# Design review: a minibinder against TsaE

The target was the tRNA threonylcarbamoyladenosine biosynthesis protein TsaE from Planctomycetia.

Target sequence: MATVLELADESDTERLGQRLAAELPAGRVVALIGPLGAGKTRLVQAVCRALGVAEDVTSPTFVLVNEYRSGRMPVFHFDAYRLRDDDEFLELGPEEYFAAGGLTFIEWGDRVQRCLPPGVVTIQIEPLEGDGRRVTINGV

Starting binder sequence: EEEYQLSRNMRLVVRRLPPSAYDDDDEDDDDNAKYLLTFIDESGGIITRSRMIVRSRSALRAVLRELQ

This is the structural model for those sequences.
Amino acid sequence: MATVLELADESDTERLGQRLAAELPAGRVVALIGPLGAGKTRLVQAVCRALGVAEDVTSPTFVLVNEYRSGRMPVFHFDAYRLRDDDEFLELGPEEYFAAGGLTFIEWGDRVQRCLPPGVVTIQIEPLEGDGRRVTINGV
Amino acid sequence: EEEYQLSRNMRLVVRRLPPSAYDDDDEDDDDNAKYLLTFIDESGGIITRSRMIVRSRSALRAVLRELQ
């Protein structure tokens, strides 16, 4: 069940975030895949806004996982970019987050794909010319 | 495991991680140690956590120094 979308601008990213917030069930794990600057964090921000999260959602620069719990369901936001191996990911305790009844987003999730549960949703974001993006969603 | 009270509502828990399978260096070398830092914020009656890994004792000391 692959879905391919073209996003023209940040307004389209916001609308995708609203759609994901409405359609993803609690407990779902989402791997975000794409190059630096592709819009992975912007999409997480859009989902969090649609869920009513009051906290400032920021890229986890040196922090590898943040929790956002003020919205209508919790959001767990990982960034696997700076992880050196699967063991470092496992030391963050990801299974605790997967079981916690919220949504888990993993930027650079392809780097830890061996550690992900069955039924993970993948969202690949490809930059196009200008501000456009092609987004491919699998597992929804 | 070491615990630090950063403020009335914020704690930091520091746990030394075991060496990875690819780590050939002496485990007692300060520059080869890894630590999991868990920041626990209890403001407003909600417990939230942020986690990071630092990969040397000198990096750990730098983080702890900034939190004074």

All structures and binding effects described here were computed predictions, not measurements.

## 1. Pro18Gln + Arg55Glu

Binding with Pro18Gln + Arg55Glu was predicted to worsen, so the starting design remained the parent sequence. The edits removed a rigid proline from one binder loop and reversed a charge in another. Neither design could be placed reliably on the target, so contacts offered no explanation.

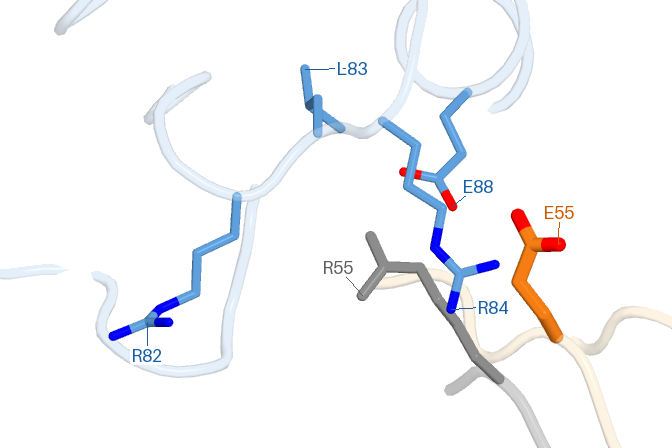
Arg55Glu near target Arg82, Leu83, Arg84 and Glu88, with the old side chain in gray, the new one in orange and target residues in blue. Throughout, dashed lines are the polar contacts of just the one model drawn; the description keeps to bonds found in a majority of the models.

## 2. Arg51Lys + Arg61Glu

Arg51Lys + Arg61Glu moved predicted binding upward, and this variant became the parent sequence. A credible binding mode appeared, with Lys51 in the binder's fourth strand forming backbone hydrogen bonds to target Leu64 and Val65. It also lay against target Val65 and Leu92 and hydrogen-bonded to Tyr97 and the Leu92 backbone, a setting suited to a hydrocarbon stem with an amine tip. Glu61, in the binder's helix, made no lasting contact. Lysine therefore seemed the likelier contributor, though the edits were not separated.

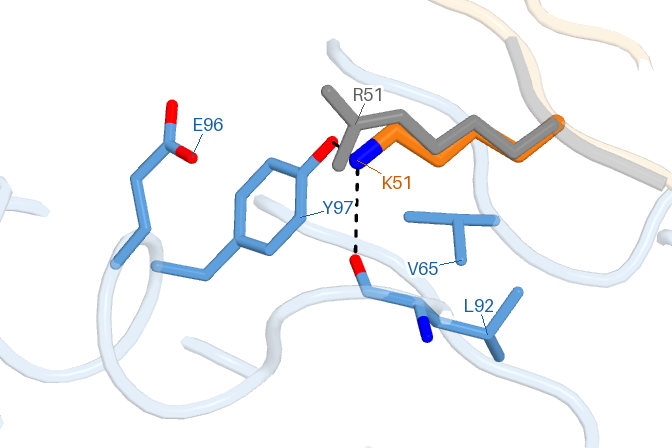
Arg51Lys with target Val65, Leu92, Glu96 and Tyr97.

## 3. Leu36Val + Arg49Lys

For Leu36Val + Arg49Lys, the computed verdict was unfavorable, and both edits were dropped. In the binder's fourth strand, Lys49 kept the backbone pairing with target Glu67 but lost arginine's salt bridge to it. In the third strand, Val36 still grazed target Glu91 but no longer reached Leu92. These losses may have outweighed a new hydrogen bond from binder Arg15 to the target Glu91 backbone.

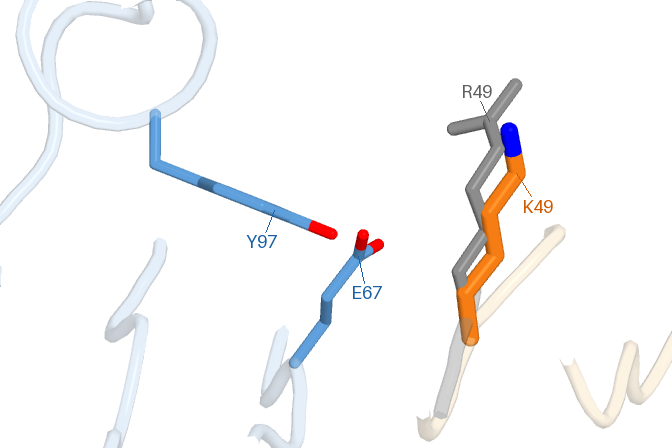
Arg49Lys with target Glu67 and Tyr97.

## 4. Arg15Tyr + Ile53Val

Arg15Tyr + Ile53Val produced a large decrease in predicted binding, leaving the parent sequence unchanged. Ile53, in the binder's fourth strand, had nestled against target Leu64, Glu88 and Leu92, while Arg15 in the second strand had no consistent partner. The variant could not be placed reliably. Valine may have underfilled that mostly nonpolar patch, but the loss of arginine could also have mattered.

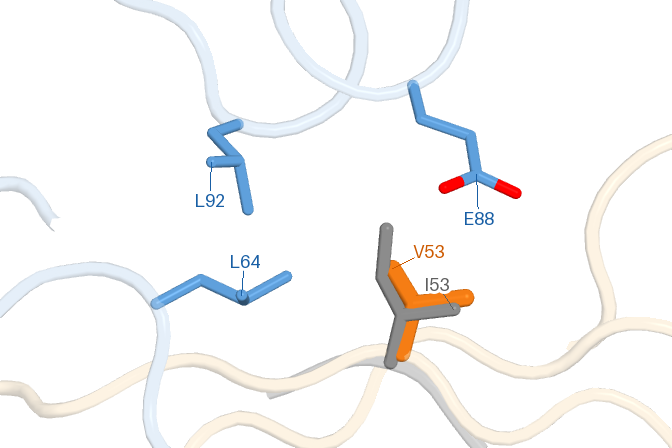
Ile53Val with target Leu64, Glu88 and Leu92.

## 5. Asn32Trp + Tyr35Ala

Modelled binding improved with Asn32Trp + Tyr35Ala, and both edits were carried forward. Neither binder position, 32 in a loop or 35 in the third strand, engaged the target steadily before or after. Nearby binder Lys34 did settle against target Glu88, suggesting an indirect effect on how the strand sat.

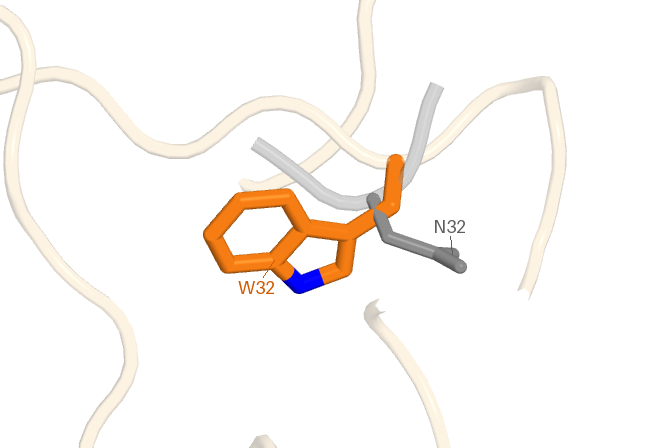
Asn32Trp, with no target residue close enough to draw.

## 6. Ile47Lys + Met52Ala

With Ile47Lys + Met52Ala, the predicted direction was upward, and the pair joined the parent sequence. Binder loop position 47 only brushed target Glu67 and Arg69 with either side chain. In the fourth strand, Ala52 kept methionine's contact with target Phe62. Binder Phe39 now met that ring too, and binder Arg49 gained a salt bridge to target Glu96. The smaller alanine may have made room for the two aromatic rings to meet, although it was not tested alone.

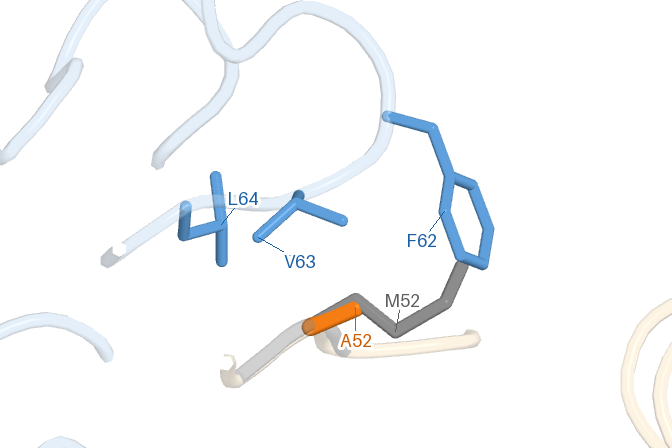
Met52Ala with target Phe62, Val63 and Leu64.

## 7. Leu36Val + Arg49Ala

The modelled verdict on Leu36Val + Arg49Ala was unfavorable, and the parent sequence stood. Binder Ala49 preserved the backbone pairing with target Glu67 but gave up the salt bridges to Glu67 and Glu96. Binder Val36 leaned on target Glu91, and binder Asp23 and Asp26 lost their bridges to target Arg84. Arginine's long, charged side chain appeared useful at position 49, but both of its replacements came with Leu36Val, which could have shared the blame.

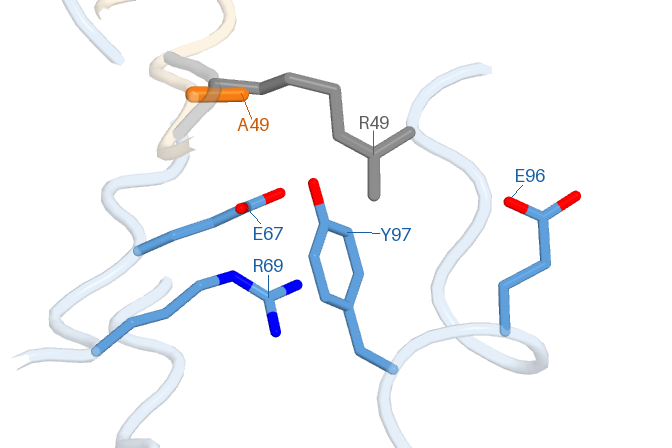
Arg49Ala with target Glu67, Arg69, Glu96 and Tyr97.

## 8. Ala52Ile + Arg55Glu

Ala52Ile + Arg55Glu brought a steep decrease in computed binding and was discarded. Binder loop residue Arg55 had formed a salt bridge with target Glu88, hydrogen-bonded to the Arg82 backbone and rested along Arg84. The variant had no dependable binding mode. Glutamate would plausibly repel target Glu88, while a branched isoleucine could crowd target Phe62.

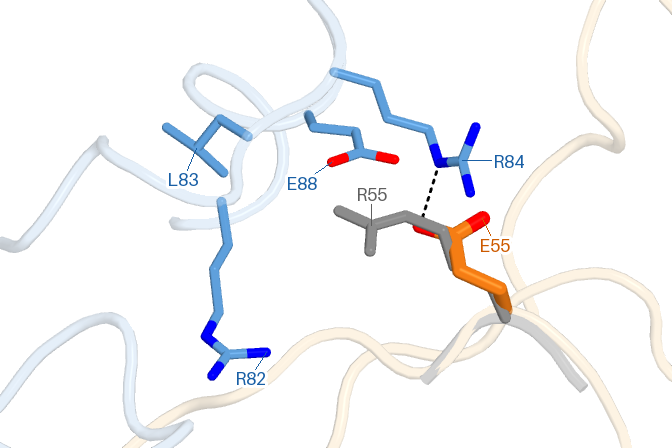
Arg55Glu with target Arg82, Leu83, Arg84 and Glu88.

## 9. Lys34Arg + Arg55Gln

Binding with Lys34Arg + Arg55Gln was predicted to worsen sharply, so neither edit was kept. Arg34, in the binder's third strand, retained the salt bridge to target Glu88 without lysine's close packing. Binder Gln55 stayed against target Arg84, but offered Glu88 only a hydrogen bond and lost the bond to the Arg82 backbone. Binder Ser20 and Asp26 also let go of target Asp85 and Arg84, respectively. A neutral amide seemed a poor substitute for arginine here.

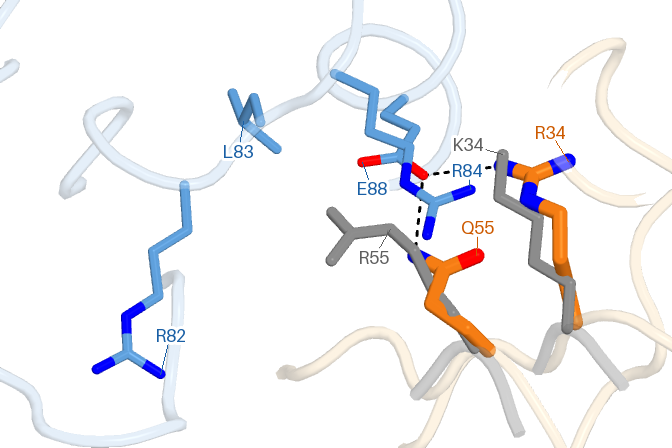
Lys34Arg + Arg55Gln with target Arg82, Leu83, Arg84 and Glu88.

## 10. Arg15Glu + Arg55Gln

Arg15Glu + Arg55Gln sent predicted binding far downward and was not adopted. In this parent sequence, binder Arg15 had a salt bridge to target Glu91, which the charge reversal removed. Binder Gln55 hydrogen-bonded to target Arg84 and Glu88 but again could not supply an ion pair. The shared edit pointed to a need for positive charge at position 55, without isolating it.

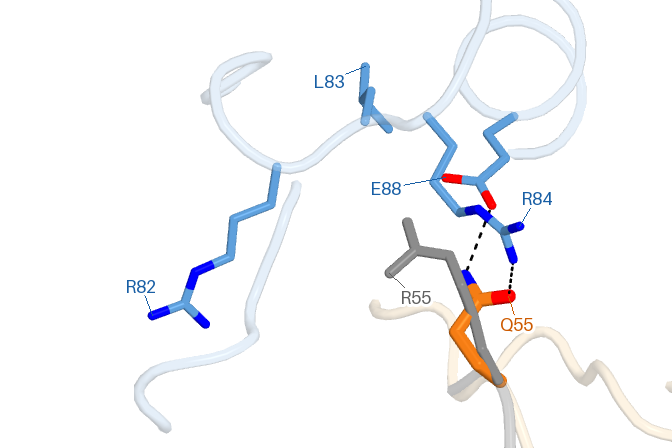
Arg55Gln with target Arg82, Leu83, Arg84 and Glu88.

## 11. Ile53Leu

For Ile53Leu alone, the predicted verdict was unfavorable, and isoleucine stayed. Binder Leu53 kept contact with target Glu88 but lost Leu64 and Leu92, and the polar links from binder Ser20 and Asp26 disappeared. Because the two side chains have the same size and similar hydrophobicity, the result suggested that this patch preferred isoleucine's shape, branched close to the backbone.

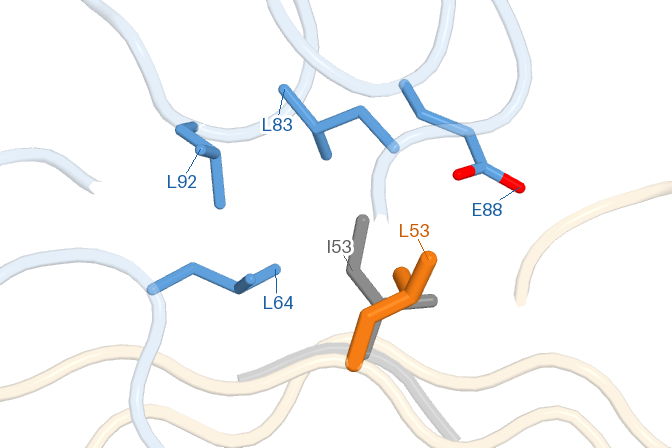
Ile53Leu with target Leu64, Leu83, Glu88 and Leu92.

## 12. Asp23Gly

Asp23Gly gave an increase in predicted binding and entered the parent sequence. Binder loop residue Asp23 had bridged to target Arg84 while sitting near the like-charged Glu88. Glycine did neither, but binder Ser20 gained contact with target Asp87, and the binder Ala21 backbone hydrogen-bonded to it. Relief of repulsion or extra backbone freedom may have let the loop settle, outweighing the lost bridge and looser packing of binder Lys34.

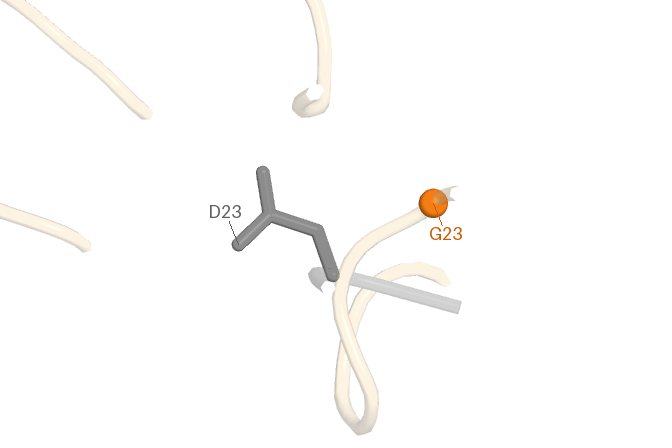
Asp23Gly, with the old binder laid onto the new pose and no target residue close enough to draw.

## 13. Glu1Asp

Computed binding worsened with Glu1Asp, and the edit was dropped. It shortened the binder's N-terminal side chain while preserving its charge. Neither residue held a steady contact with the target, so the interface did not explain the result.

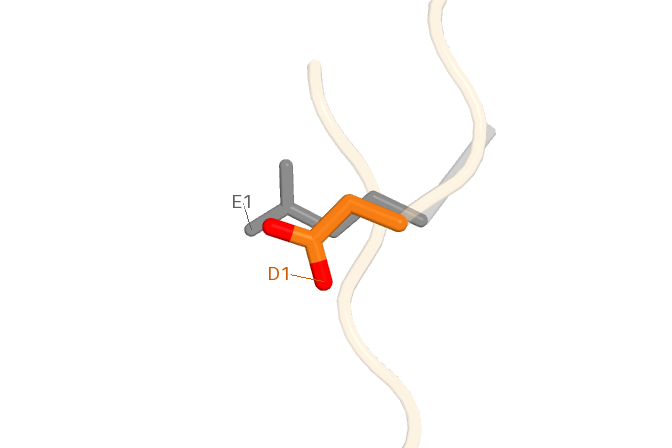
Glu1Asp, with no target residue near enough to show.

## 14. Ser20Thr + Asp26Ser

The predicted direction for Ser20Thr + Asp26Ser was steeply downward, and the parent sequence was retained. Binder Ser20 had hydrogen-bonded to target Asp85 and fitted against Asp87, whereas Thr20 only skimmed Asp85 and Glu88. Binder Ser26 lost the salt bridge to target Arg84, and binder Ala21 lost its bond to target Asp87. Threonine's added methyl, the missing charge or both may have unseated the loop.

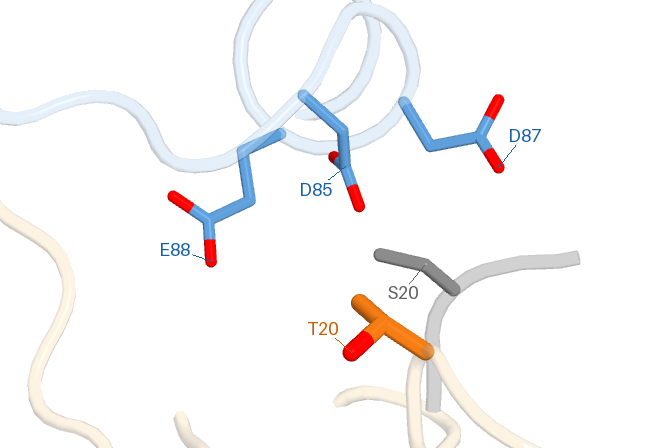
Ser20Thr with target Asp85, Asp87 and Glu88.

## 15. Leu36Lys + Thr48Asn

Leu36Lys + Thr48Asn drew an unfavorable prediction and was set aside. Binder Lys36 gained a hydrogen bond to the target Glu91 backbone. In the fourth strand, Asn48 traded threonine's packing against target Arg69 for contact with Glu67 and hydrogen bonds to target Glu55 and the Arg69 backbone. However, binder Ser20 and Ala21 lost their hold on the target's Asp85 and Asp87 loop, a cost the new bonds apparently did not repay.

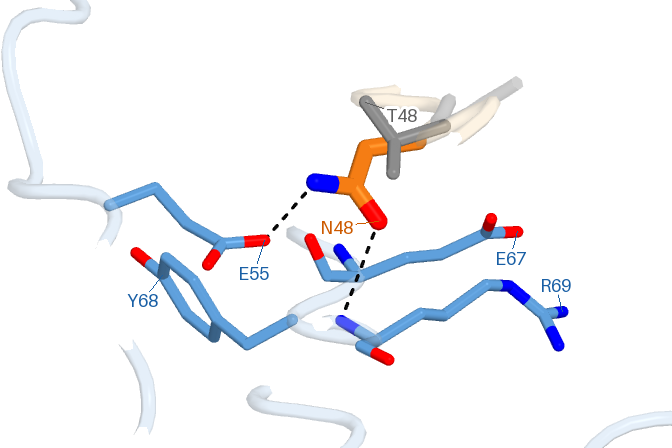
Thr48Asn with target Glu55, Glu67, Tyr68 and Arg69.

## 16. Ala21Arg + Ile53Leu

Ala21Arg + Ile53Leu led to a large decrease in modelled binding and was rejected. In the binder loop, Arg21 lost alanine's backbone bond to target Asp87 and found no stable partner, while binder Asp26 parted from target Arg84. Binder Leu53 reached target Leu64 and Glu88 but missed Leu92. Disturbing the loop probably added to the cost already seen for leucine alone.

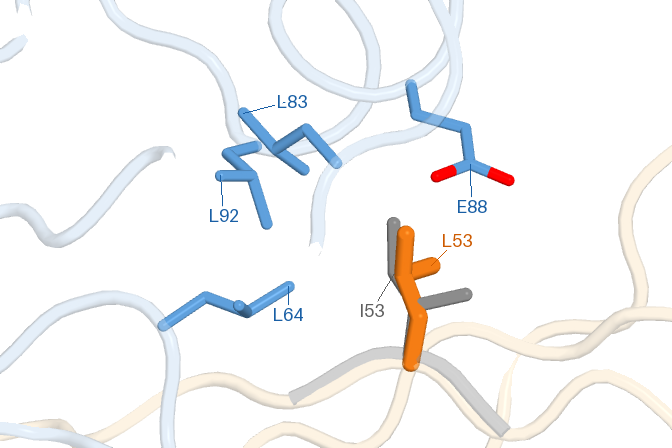
Ile53Leu beside target Leu64, Leu83, Glu88 and Leu92.

## 17. Ile53Leu + Val63Ile

Binding with Ile53Leu + Val63Ile was predicted to worsen greatly, and the parent sequence stood. Binder Leu53 again missed target Leu92. In the binder's helix, Ile63 reached target Phe62 where valine had no regular contact, but binder Ser20 and Ala21 disengaged from the target's acidic loop. Extra bulk near Phe62 may have shifted the binder and compounded the leucine penalty.

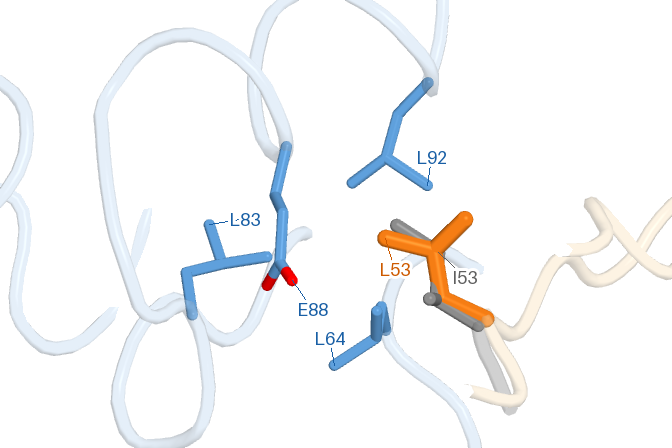
Ile53Leu near target Leu64, Leu83, Glu88 and Leu92.

## 18. Ala21Arg + Thr48Val

Ala21Arg + Thr48Val moved computed binding downward, and neither edit was carried forward. This time binder Arg21 formed a salt bridge with target Asp87, but it replaced the backbone hydrogen bond, and binder Ser20 no longer rested on that aspartate. Binder Val48, lacking threonine's hydroxyl, shifted from target Arg69 to Glu67. A complementary charge seemed insufficient to offset the altered fit.

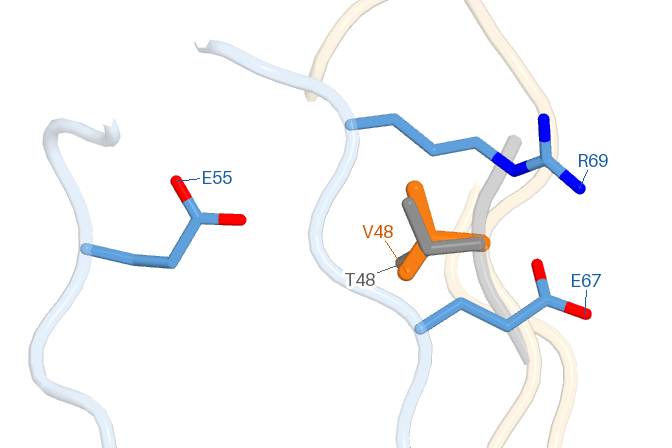
Thr48Val with target Glu55, Glu67 and Arg69.

## 19. Leu37Tyr + Val63Met

The predicted verdict on Leu37Tyr + Val63Met was strongly unfavorable, and the parent sequence was kept. Position 37 in the binder's third strand had no steady target contact with either residue. In the binder's helix, Met63 and Ala62 met target Phe62, and Glu66 met target Thr61, while binder Ser20 and Ala21 lost their contacts. As in variant 17, the helix may have engaged at the loop's expense, although tyrosine could also have disturbed the fold.

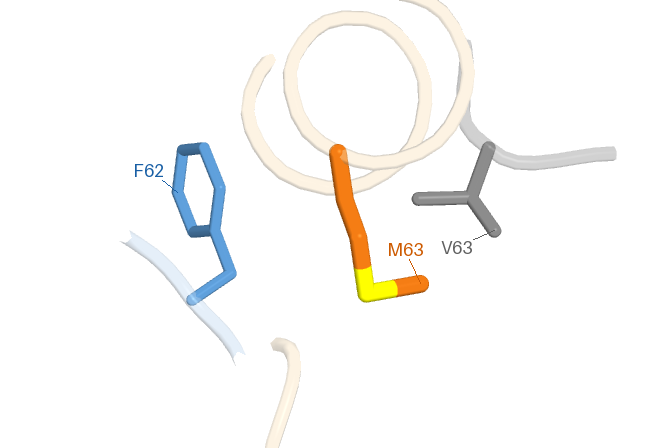
Val63Met with target Phe62, the old binder laid onto the new pose.

## The resulting design

Variant 12 was the best overall, with a confidently modelled interface and far better predicted binding than the start. It carried Asp23Gly + Asn32Trp + Tyr35Ala + Ile47Lys + Arg51Lys + Met52Ala + Arg61Glu.

Final binder sequence: EEEYQLSRNMRLVVRRLPPSAYGDDDEDDDDWAKALLTFIDESGGIKTRSKAIVRSRSALEAVLRELQ

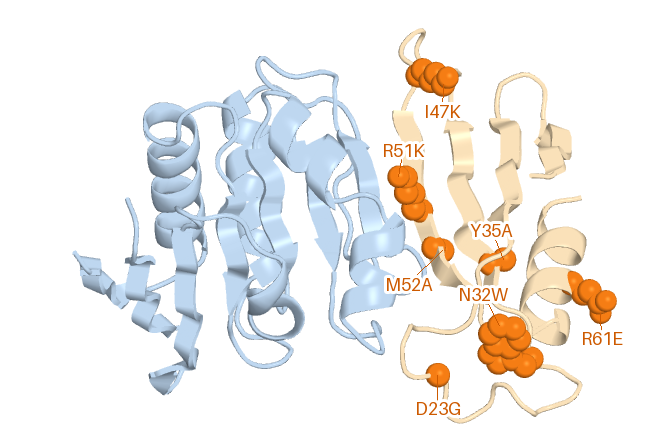
The final complex, with the target in pale blue, the binder in pale orange and side chains that differ from the start as orange spheres.

## What the predictions favored

The predictions favored a binder strand paired with the target strand from Leu64 to Glu67. Along it, they favored Arg49 to bridge target Glu67 and Glu96, Lys51 to fit among target Val65, Leu92 and Tyr97, and a small Ala52 sharing target Phe62 with binder Phe39. Binder Ile53 covered target Leu64 and Leu92, and was the only one of these choices supported by a single edit.

The target's acidic helix was best met by positive side chains, with binder Lys34 and Arg55 both pairing with Glu88. Around target Asp85 and Asp87, the predictions favored small binder loop residues, namely Ser20, Ala21 and Gly23, with an acidic Asp26 reaching target Arg84.

They argued against leucine at binder position 53 and aspartate at 23. On the weaker evidence of paired edits, they also disfavored replacing Arg49 or Arg55, shrinking Ile53, neutralizing Asp26, or enlarging binder positions 20, 21, 52 and 63. New contacts elsewhere did not improve predicted binding when the binder loop lost its close fit against target Asp87.